User: The target is a bacterial DUF1540 domain-containing protein: MASAMPVISSCEVSSCFYNAGKMCHAPAINVGSEHAACDAFMSDGKGRHSARKDVGLVGACHIEECRFNDDMTCAAASIVVLGHGGHADCGTYQHR

The starting design is a 66-residue minibinder: NNYDKKELLLYLPVAKNSFQRSAKSKGKRKALRMVTRLSVMMIHKAFPDLSKKEIRKMVRKFLKQQ

The predicted pose of the binder on its target:
């Protein structure tokens, strides 16, 4: 179903509270409060991680110039999250 | 009317984080507007039986407390 929220198939940002074993376990993330960044990134500075087991999904995305953006939703099959300059970014982004 | 409130509440920290990040760069007023829109879309996809109006009201109230 093209309307399902895509999974986050991997995330490099191991310091994030939701990251366990390079998988995201947030219930969902938003992308794009500023650039194609994962807005769910969270670290408590104590190395604690969520106990959730469900794989995180892409909720909404504000990056209208991404070819996968369809009315603030993501139409990609899945996304990856990469670490870049101290940020957690959508690595699946493609300019229209 | 019968949706899992416990599951819905798990989405609020994601909205809070989006708001706090956006507020630092764009100011609280613009951040509230943008993050409310994003969060309504996100939550409505997860809970399609809730109206967008109800979701927006809940999200705005929550974010104004942040």
């Amino acid at each position: 179903m093209a309307s399902a929220m895509p999974v986050i198939s991997s995330c490099e940002v191991s310091s994030c509270f939701y990251n366990a074993g390079k998988m995201c376990h947030a219930p969902a993330i938003n992308v794009g409060s500023e650039h194609a960044a994962c807005d769910a990134f969270m670290s408590d500075g104590k190395g604690r991680h969520s106990a959730r087991k469900d794989v995180g999904l892409v909720g909404a995305c504000h990056i209208e110039e991404c070819r996968f953006n369809d009315d603030m939703t993501c139409a990609a099959a899945s996304i990856v999250v990469l670490g870049h300059g101290g940020h957690a970014d959508c690595g699946t982004y493609q300019h229209r | 009317n019968n949706y899992d409130k416990k599951e819905l509440l798990l989405y609020l920290p994601v909205a809070k984080n989006s708001f706090q990040r956006s507020a630092k760069s764009k100011g609280k007023r613009k951040a509230l507007r943008m993050v409310t829109r994003l969060s309504v879309m996100m939550i409505h996809k997860a809970f399609p039986d809730l109206s967008k109006k109800e979701i927006r009201k809940m999200v705005r109230k929550f974010l104004k407390q942040q």

How does it sit?

Advisor: Two helices lie against the target's loops. On helix 1, Tyr11 and Val14 cover target Pro27, while Asn17, Ser18 and Arg21 gather around target Asp39. On helix 2, Met34 and Leu38 meet target His62, Met41 meets target Met72, and Met42 rests on target Ala28, Asn30 and Gly59. All structures and outcomes here are predictions, with no binding measurements behind them.

User: What does the first trial, L10I/K45Q, do to the binder?

Advisor: It is predicted to be harmless, without gain, so the start remains the working design. Ile10 sits closer against target Pro27. Gln45 keeps lysine's contacts with target Met5 and Thr73 and hydrogen-bonds to the Gly59 backbone. Contacts lost with target Phe41 and Asn30 may offset this.

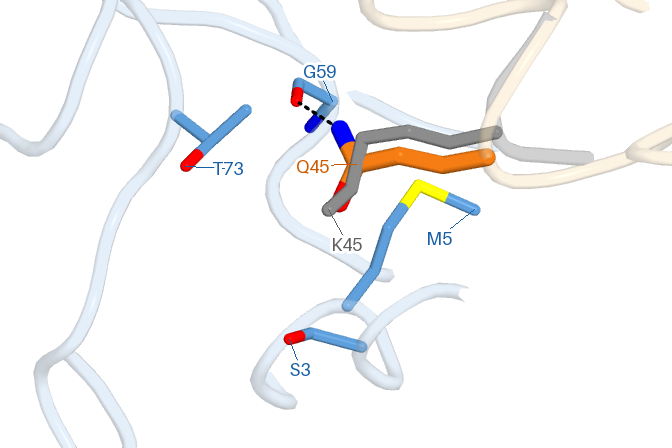
K45Q near target Met5, Gly59 and Thr73, with the old side chain gray, the new one orange and target residues blue. The close-ups each come from a single predicted structure, whose polar contacts are dashed; a bond that most other predictions lack is treated as absent in the text.

User: And S22Y/M42F?

Advisor: This pair is predicted to be harmful. Ser22 only grazes target Ser33, whereas Met42 is well packed. The variant has no reliable placement, so crowding by either ring is only a guess.

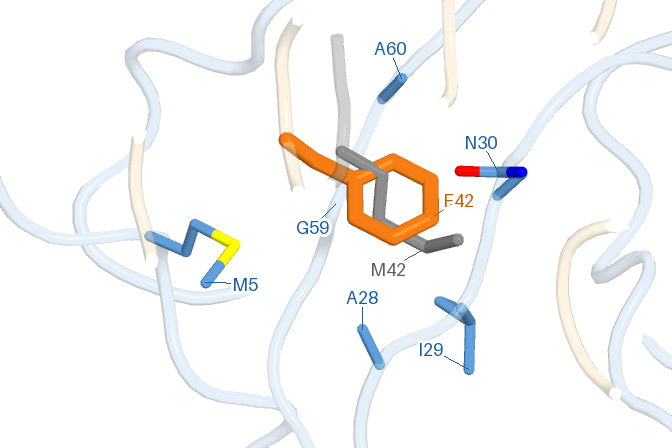
M42F beside target Ala28, Asn30 and Gly59.

User: What about M41F/M42K?

Advisor: It is predicted to be severely damaging, and its position is uncertain. Both methionines provide packing. Lysine may bury a charge near target Ala28, or phenylalanine may fit poorly against target Met72.

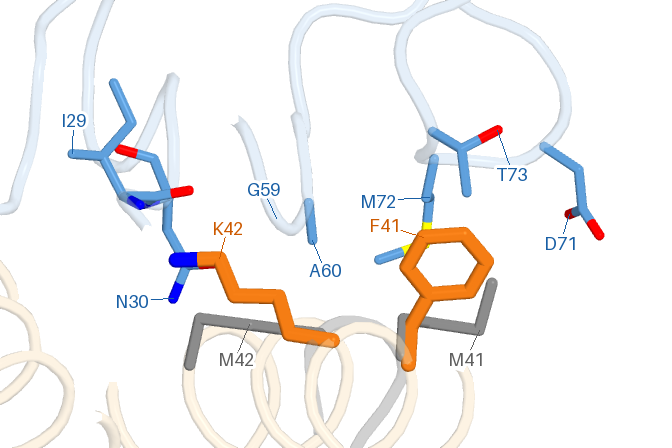
M41F/M42K laid onto the earlier pose, near target Asn30, Gly59 and Met72.

User: How does N17R/L50M fare?

Advisor: The edits are predicted to be tolerated, changing little. Arg17 loses asparagine's hydrogen bonds to the backbone of target Asp39, Ala40 and Phe41, suggesting these are dispensable. Binder position 50, in a loop, makes no lasting target contact either way.

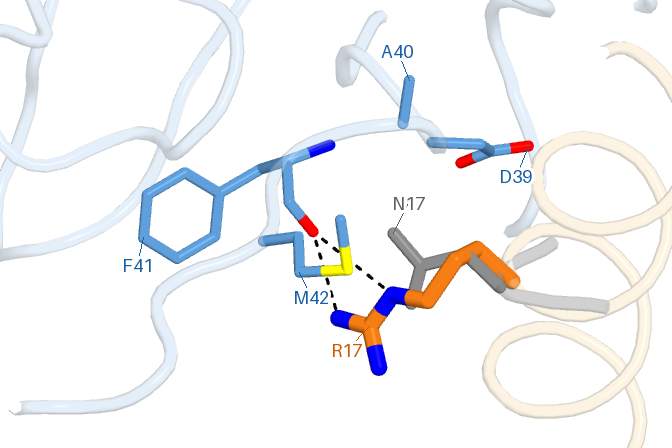
N17R beside target Asp39, Ala40 and Phe41.

User: And S18R/R21H?

Advisor: That is predicted to be damaging. Both original residues lean on target Asp39, and the variant cannot be placed with confidence. Arginine might suit that acid in charge yet be too large for serine's spot.

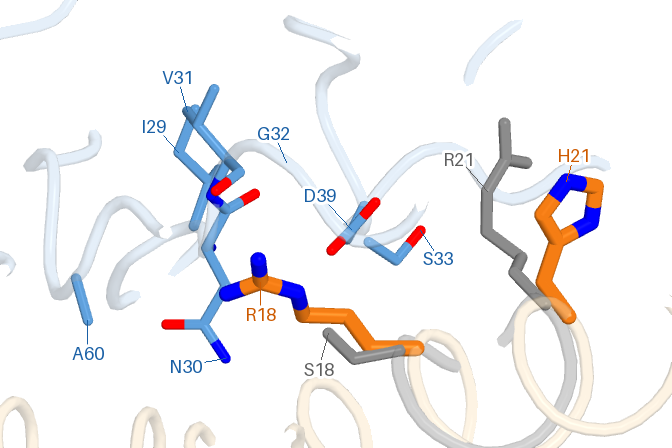
S18R/R21H laid onto the earlier pose, near target Asn30, Ser33 and Asp39.

User: What follows from S25A/K26H?

Advisor: It is predicted to be harmless but no improvement. Ala25 settles against target Glu34, which serine only brushes, and His26 stays as marginal as lysine. Binder Ser18 gains a backbone hydrogen bond with target Ser33, to no evident benefit.

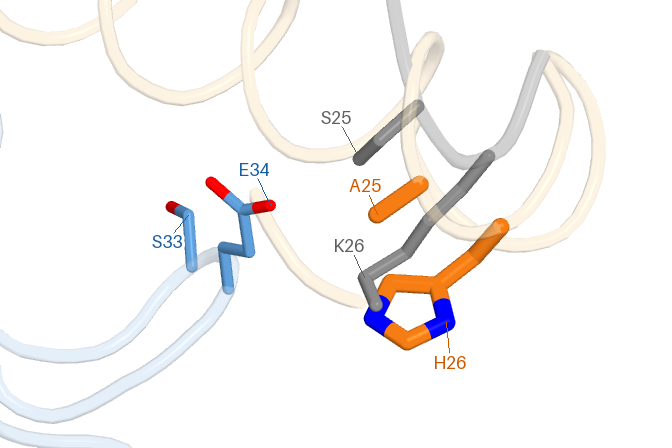
S25A/K26H beside target Ser33 and Glu34.

User: And L38H/S39Y?

Advisor: These edits are predicted to be harmful, leaving no dependable pose. Leu38 lies against target Ala60, Cys61 and His62, while Ser39 hardly reaches target Asn30. Polar histidine may spoil that packing, or tyrosine may intrude.

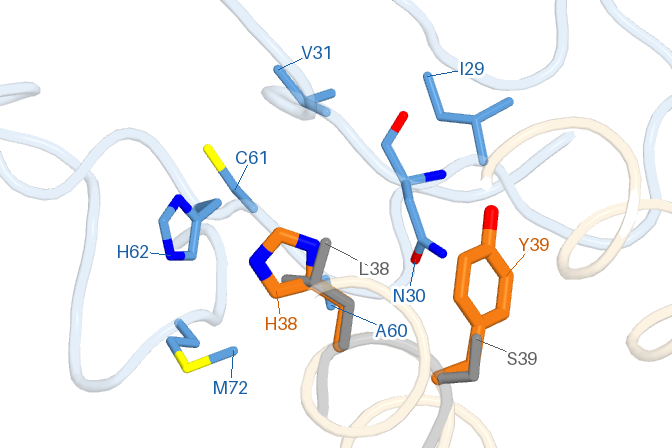
L38H/S39Y laid onto the earlier pose, near target Asn30, Ala60 and His62.

User: What about S18D/M42F?

Advisor: It is predicted to be very harmful. The new contacts are uncertain, but Asp18 would put a negative charge beside target Asp39, where serine is neutral. M42F recurs in a setback, though never tested alone.

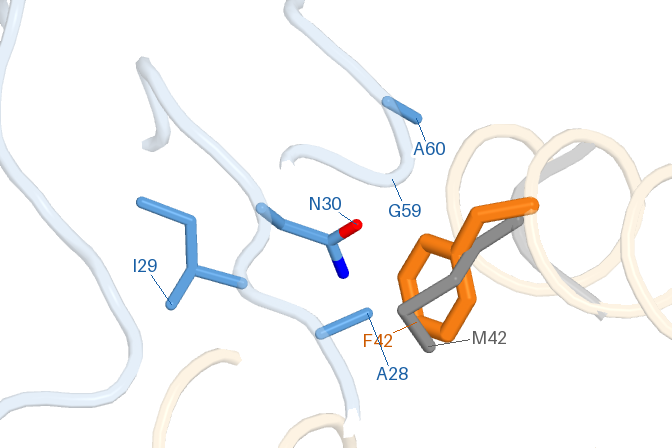
M42F laid onto the earlier pose, near target Ala28, Asn30 and Gly59.

User: Does V14F/A46V change anything?

Advisor: Very little: it is predicted to be tolerated. Phe14 keeps valine's contacts with target Pro27 and Ala40 and adds Tyr18, while Val46 reaches target Met5 better than alanine does. Losses at target Asp39 and Phe41 may cancel the extra packing.

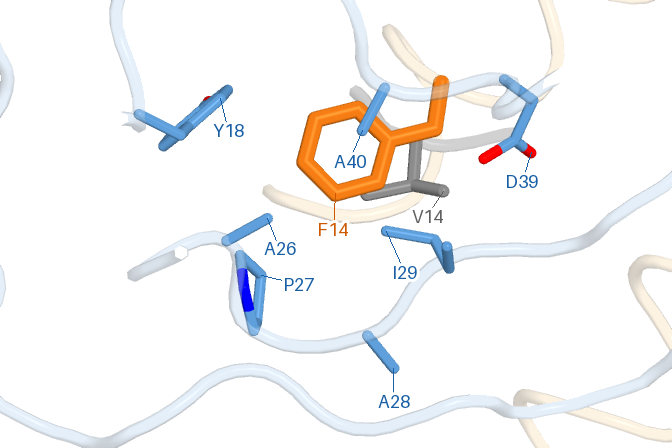
V14F beside target Tyr18, Pro27 and Ala40.

User: And Y11A/P13L?

Advisor: This is predicted to be damaging, with the binder's placement unresolved. Alanine removes the ring covering target Pro27 and Ala28, a plausible cause. Pro13 scarcely meets target Tyr18, but replacing it could reshape helix 1.

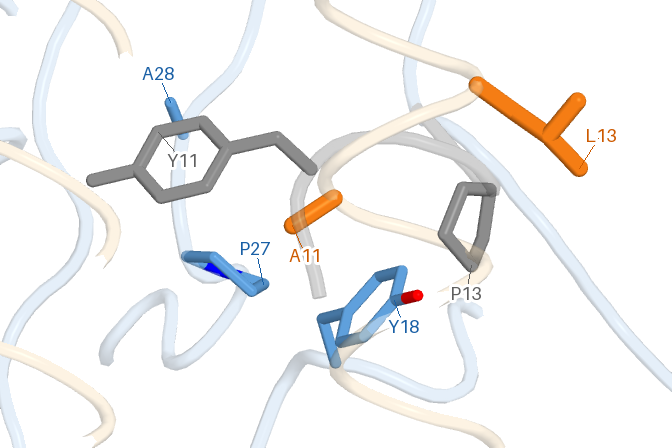
Y11A/P13L near target Tyr18, Pro27 and Ala28.

User: What about M34I/M41I?

Advisor: It is predicted to be helpful and becomes the working design. Ile34 keeps target His62 but releases Ser33, while Ile41 keeps target Met72 and adds Ala60. Binder Ser25 also closes on target Glu34. Isoleucine is less flexible than methionine and may pack at lower cost, though neither edit can be credited separately.

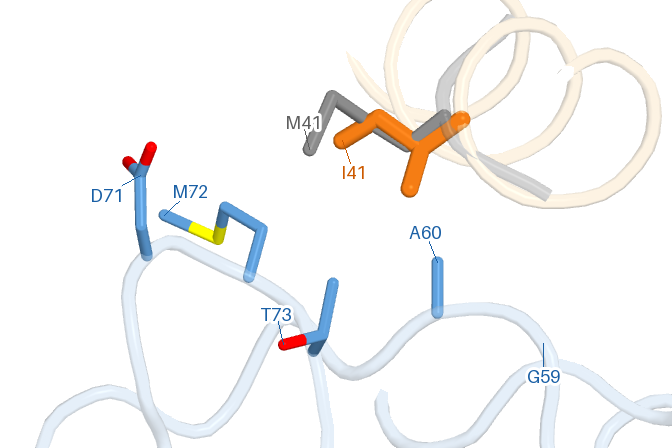
M41I beside target Ala60 and Met72.

User: And N17T/K26R?

Advisor: The pair is predicted to be advantageous and is carried forward. Thr17 hydrogen-bonds to the target backbone at Asp39 instead of Ala40 and Phe41. Arg26 bonds to the backbone of target Ser33, which lysine only skims. Binder Ser18 switches its hydrogen bond from target Asp39 to Asn30, and binder Arg21 gains one to target Phe41. This rearranged network may suit the loops better.

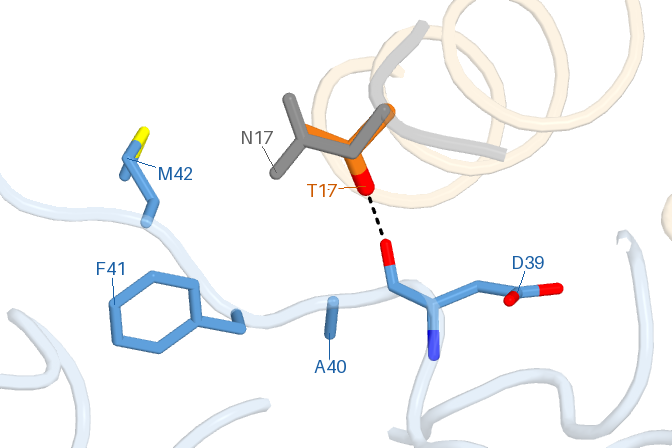
N17T beside target Asp39, Ala40 and Phe41.

User: How does S18T/S25A fare?

Advisor: It is predicted to be highly damaging, with no trustworthy pose. Ser18 hydrogen-bonds with target Asn30 and Ser33, while Ser25 is now peripheral. Both edits are small, and S25A appears in a tolerated pair earlier, so the contacts do not explain this result.

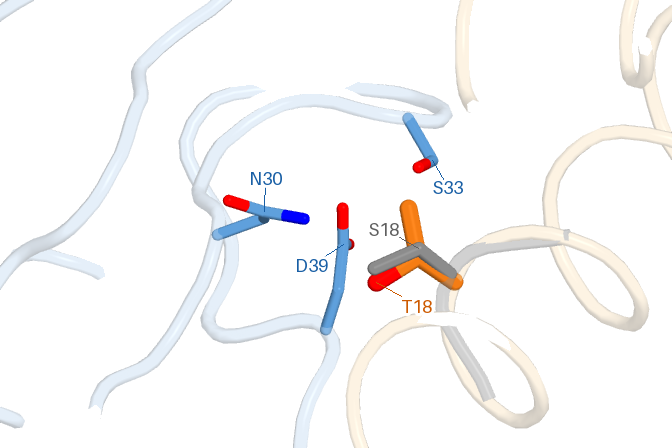
S18T laid onto the earlier pose, near target Asn30, Ser33 and Asp39.

User: And S25K/Q65E?

Advisor: These are predicted to be harmless, but bring no gain and are not kept. Lys25 reaches further than serine, lying against target Glu34 and bonding to its backbone, and binder Ser18 regains its bond to target Asp39. Position 65, on helix 3, stays outside the interface.

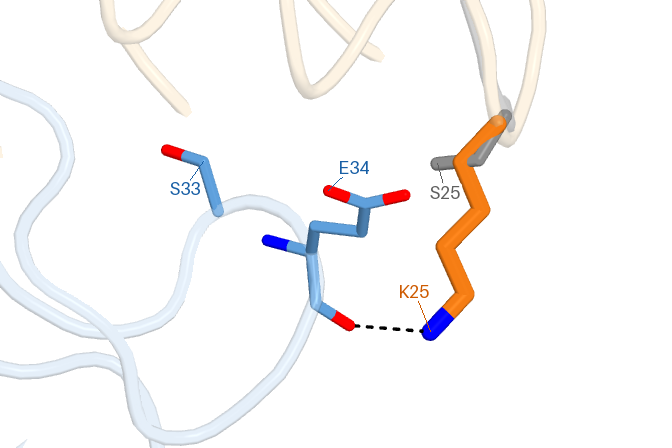
S25K beside target Ser33 and Glu34.

User: What about T17I/A46E?

Advisor: That is predicted to be severely harmful, and the pose is in doubt. Isoleucine lacks threonine's hydroxyl for bonding to target Asp39, though Arg17 earlier manages without such bonds. Replacing Ala46 with glutamate may also bring an unwelcome charge near hydrophobic target Met5.

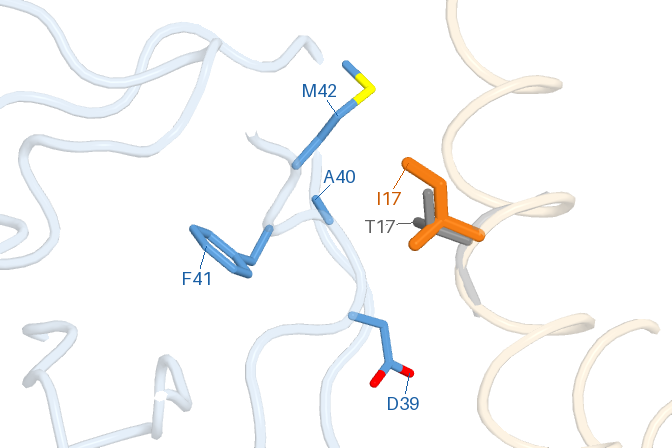
T17I beside target Asp39, Ala40 and Phe41.

User: And S18Y/K45A?

Advisor: It is predicted to be very damaging, with no settled placement. Tyrosine probably overfills serine's space between target Asn30, Ser33 and Asp39. Alanine would also forfeit Lys45's reach to target Met5 and Thr73 and its bond to the target's Ser3 backbone.

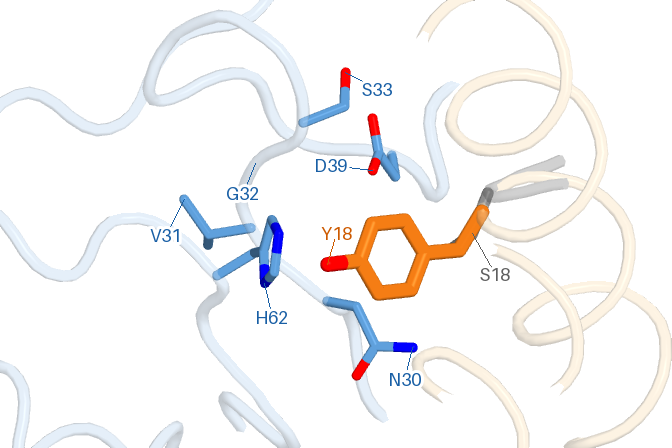
S18Y among target Asn30, Ser33 and Asp39.

User: What does Y11Q/S25K do?

Advisor: The combination is predicted to be harmful. Gln11 still meets target Pro27 and Ala28, adding a backbone hydrogen bond to the latter, and Lys25 again engages target Glu34. Binder Arg21 trades its bond to target Phe41 for a salt bridge with Asp39. Since S25K is tolerated earlier, losing the aromatic ring is the likelier cause.

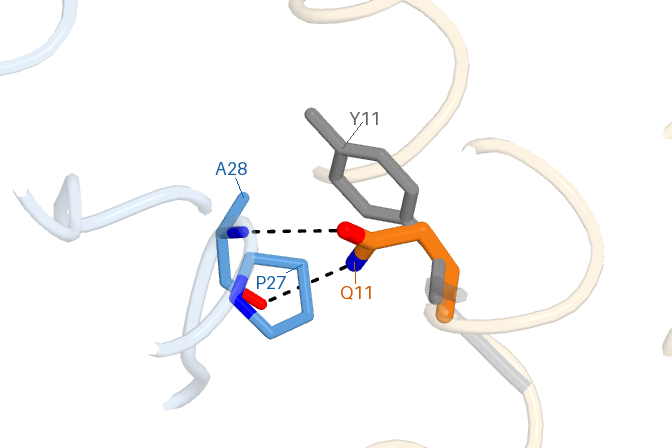
Y11Q beside target Pro27 and Ala28.

User: And Y11F/S18T?

Advisor: This pair is predicted to be helpful and joins the working design. Phe11 keeps a ring on target Pro27 and Ala28. Thr18 retains the bond to target Asn30 and adds packing there, but loses the one to Ser33. Binder Asn1 and Tyr3 now reach target Met5, while contacts with target Phe41 and Thr73 lapse. Given the result for S18T/S25A, threonine's effect seems to depend on the accompanying edit.

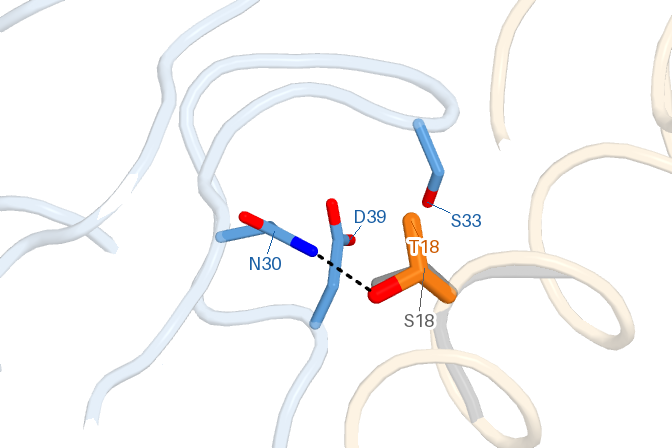
S18T beside target Asn30, Ser33 and Asp39.

User: Which design is best overall?

Advisor: The one carrying Y11F/N17T/S18T/K26R/M34I/M41I, which has a confidently modelled interface and is predicted to be far better than the start: NNYDKKELLLFLPVAKTTFQRSAKSRGKRKALRIVTRLSVIMIHKAFPDLSKKEIRKMVRKFLKQQ

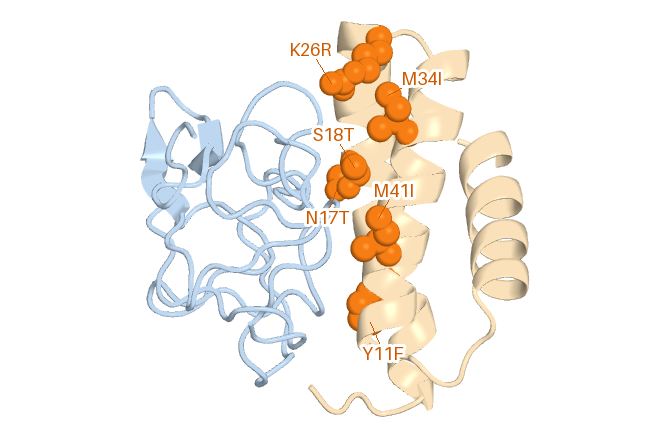
The final complex, with the target pale blue, the binder pale orange and side chains that differ from the start as orange spheres.

User: What does this target want from a binder?

Advisor: The predictions favor hydrophobic packing bordered by hydrogen bonds to its loops, although paired edits make each preference an inference.

On helix 1, they favor an aromatic ring at 11 and a hydrophobic residue at 14, both over target Pro27. Position 18 suits a small hydroxyl-bearing side chain between target Asn30 and Asp39. Arg21 pairs with that aspartate, while Thr17 and Arg26 bond to the target backbone.

On helix 2, they favor isoleucine at 34 and 41, leucine at 38 and methionine at 42, covering target Ala28, Ala60, His62 and Met72.

They argue against removing the ring at 11, bulky or acidic residues at 18, histidine at 38, phenylalanine or lysine at 42, and possibly glutamate at 46. Extra contacts at the rim, as at binder position 25, bring little predicted gain.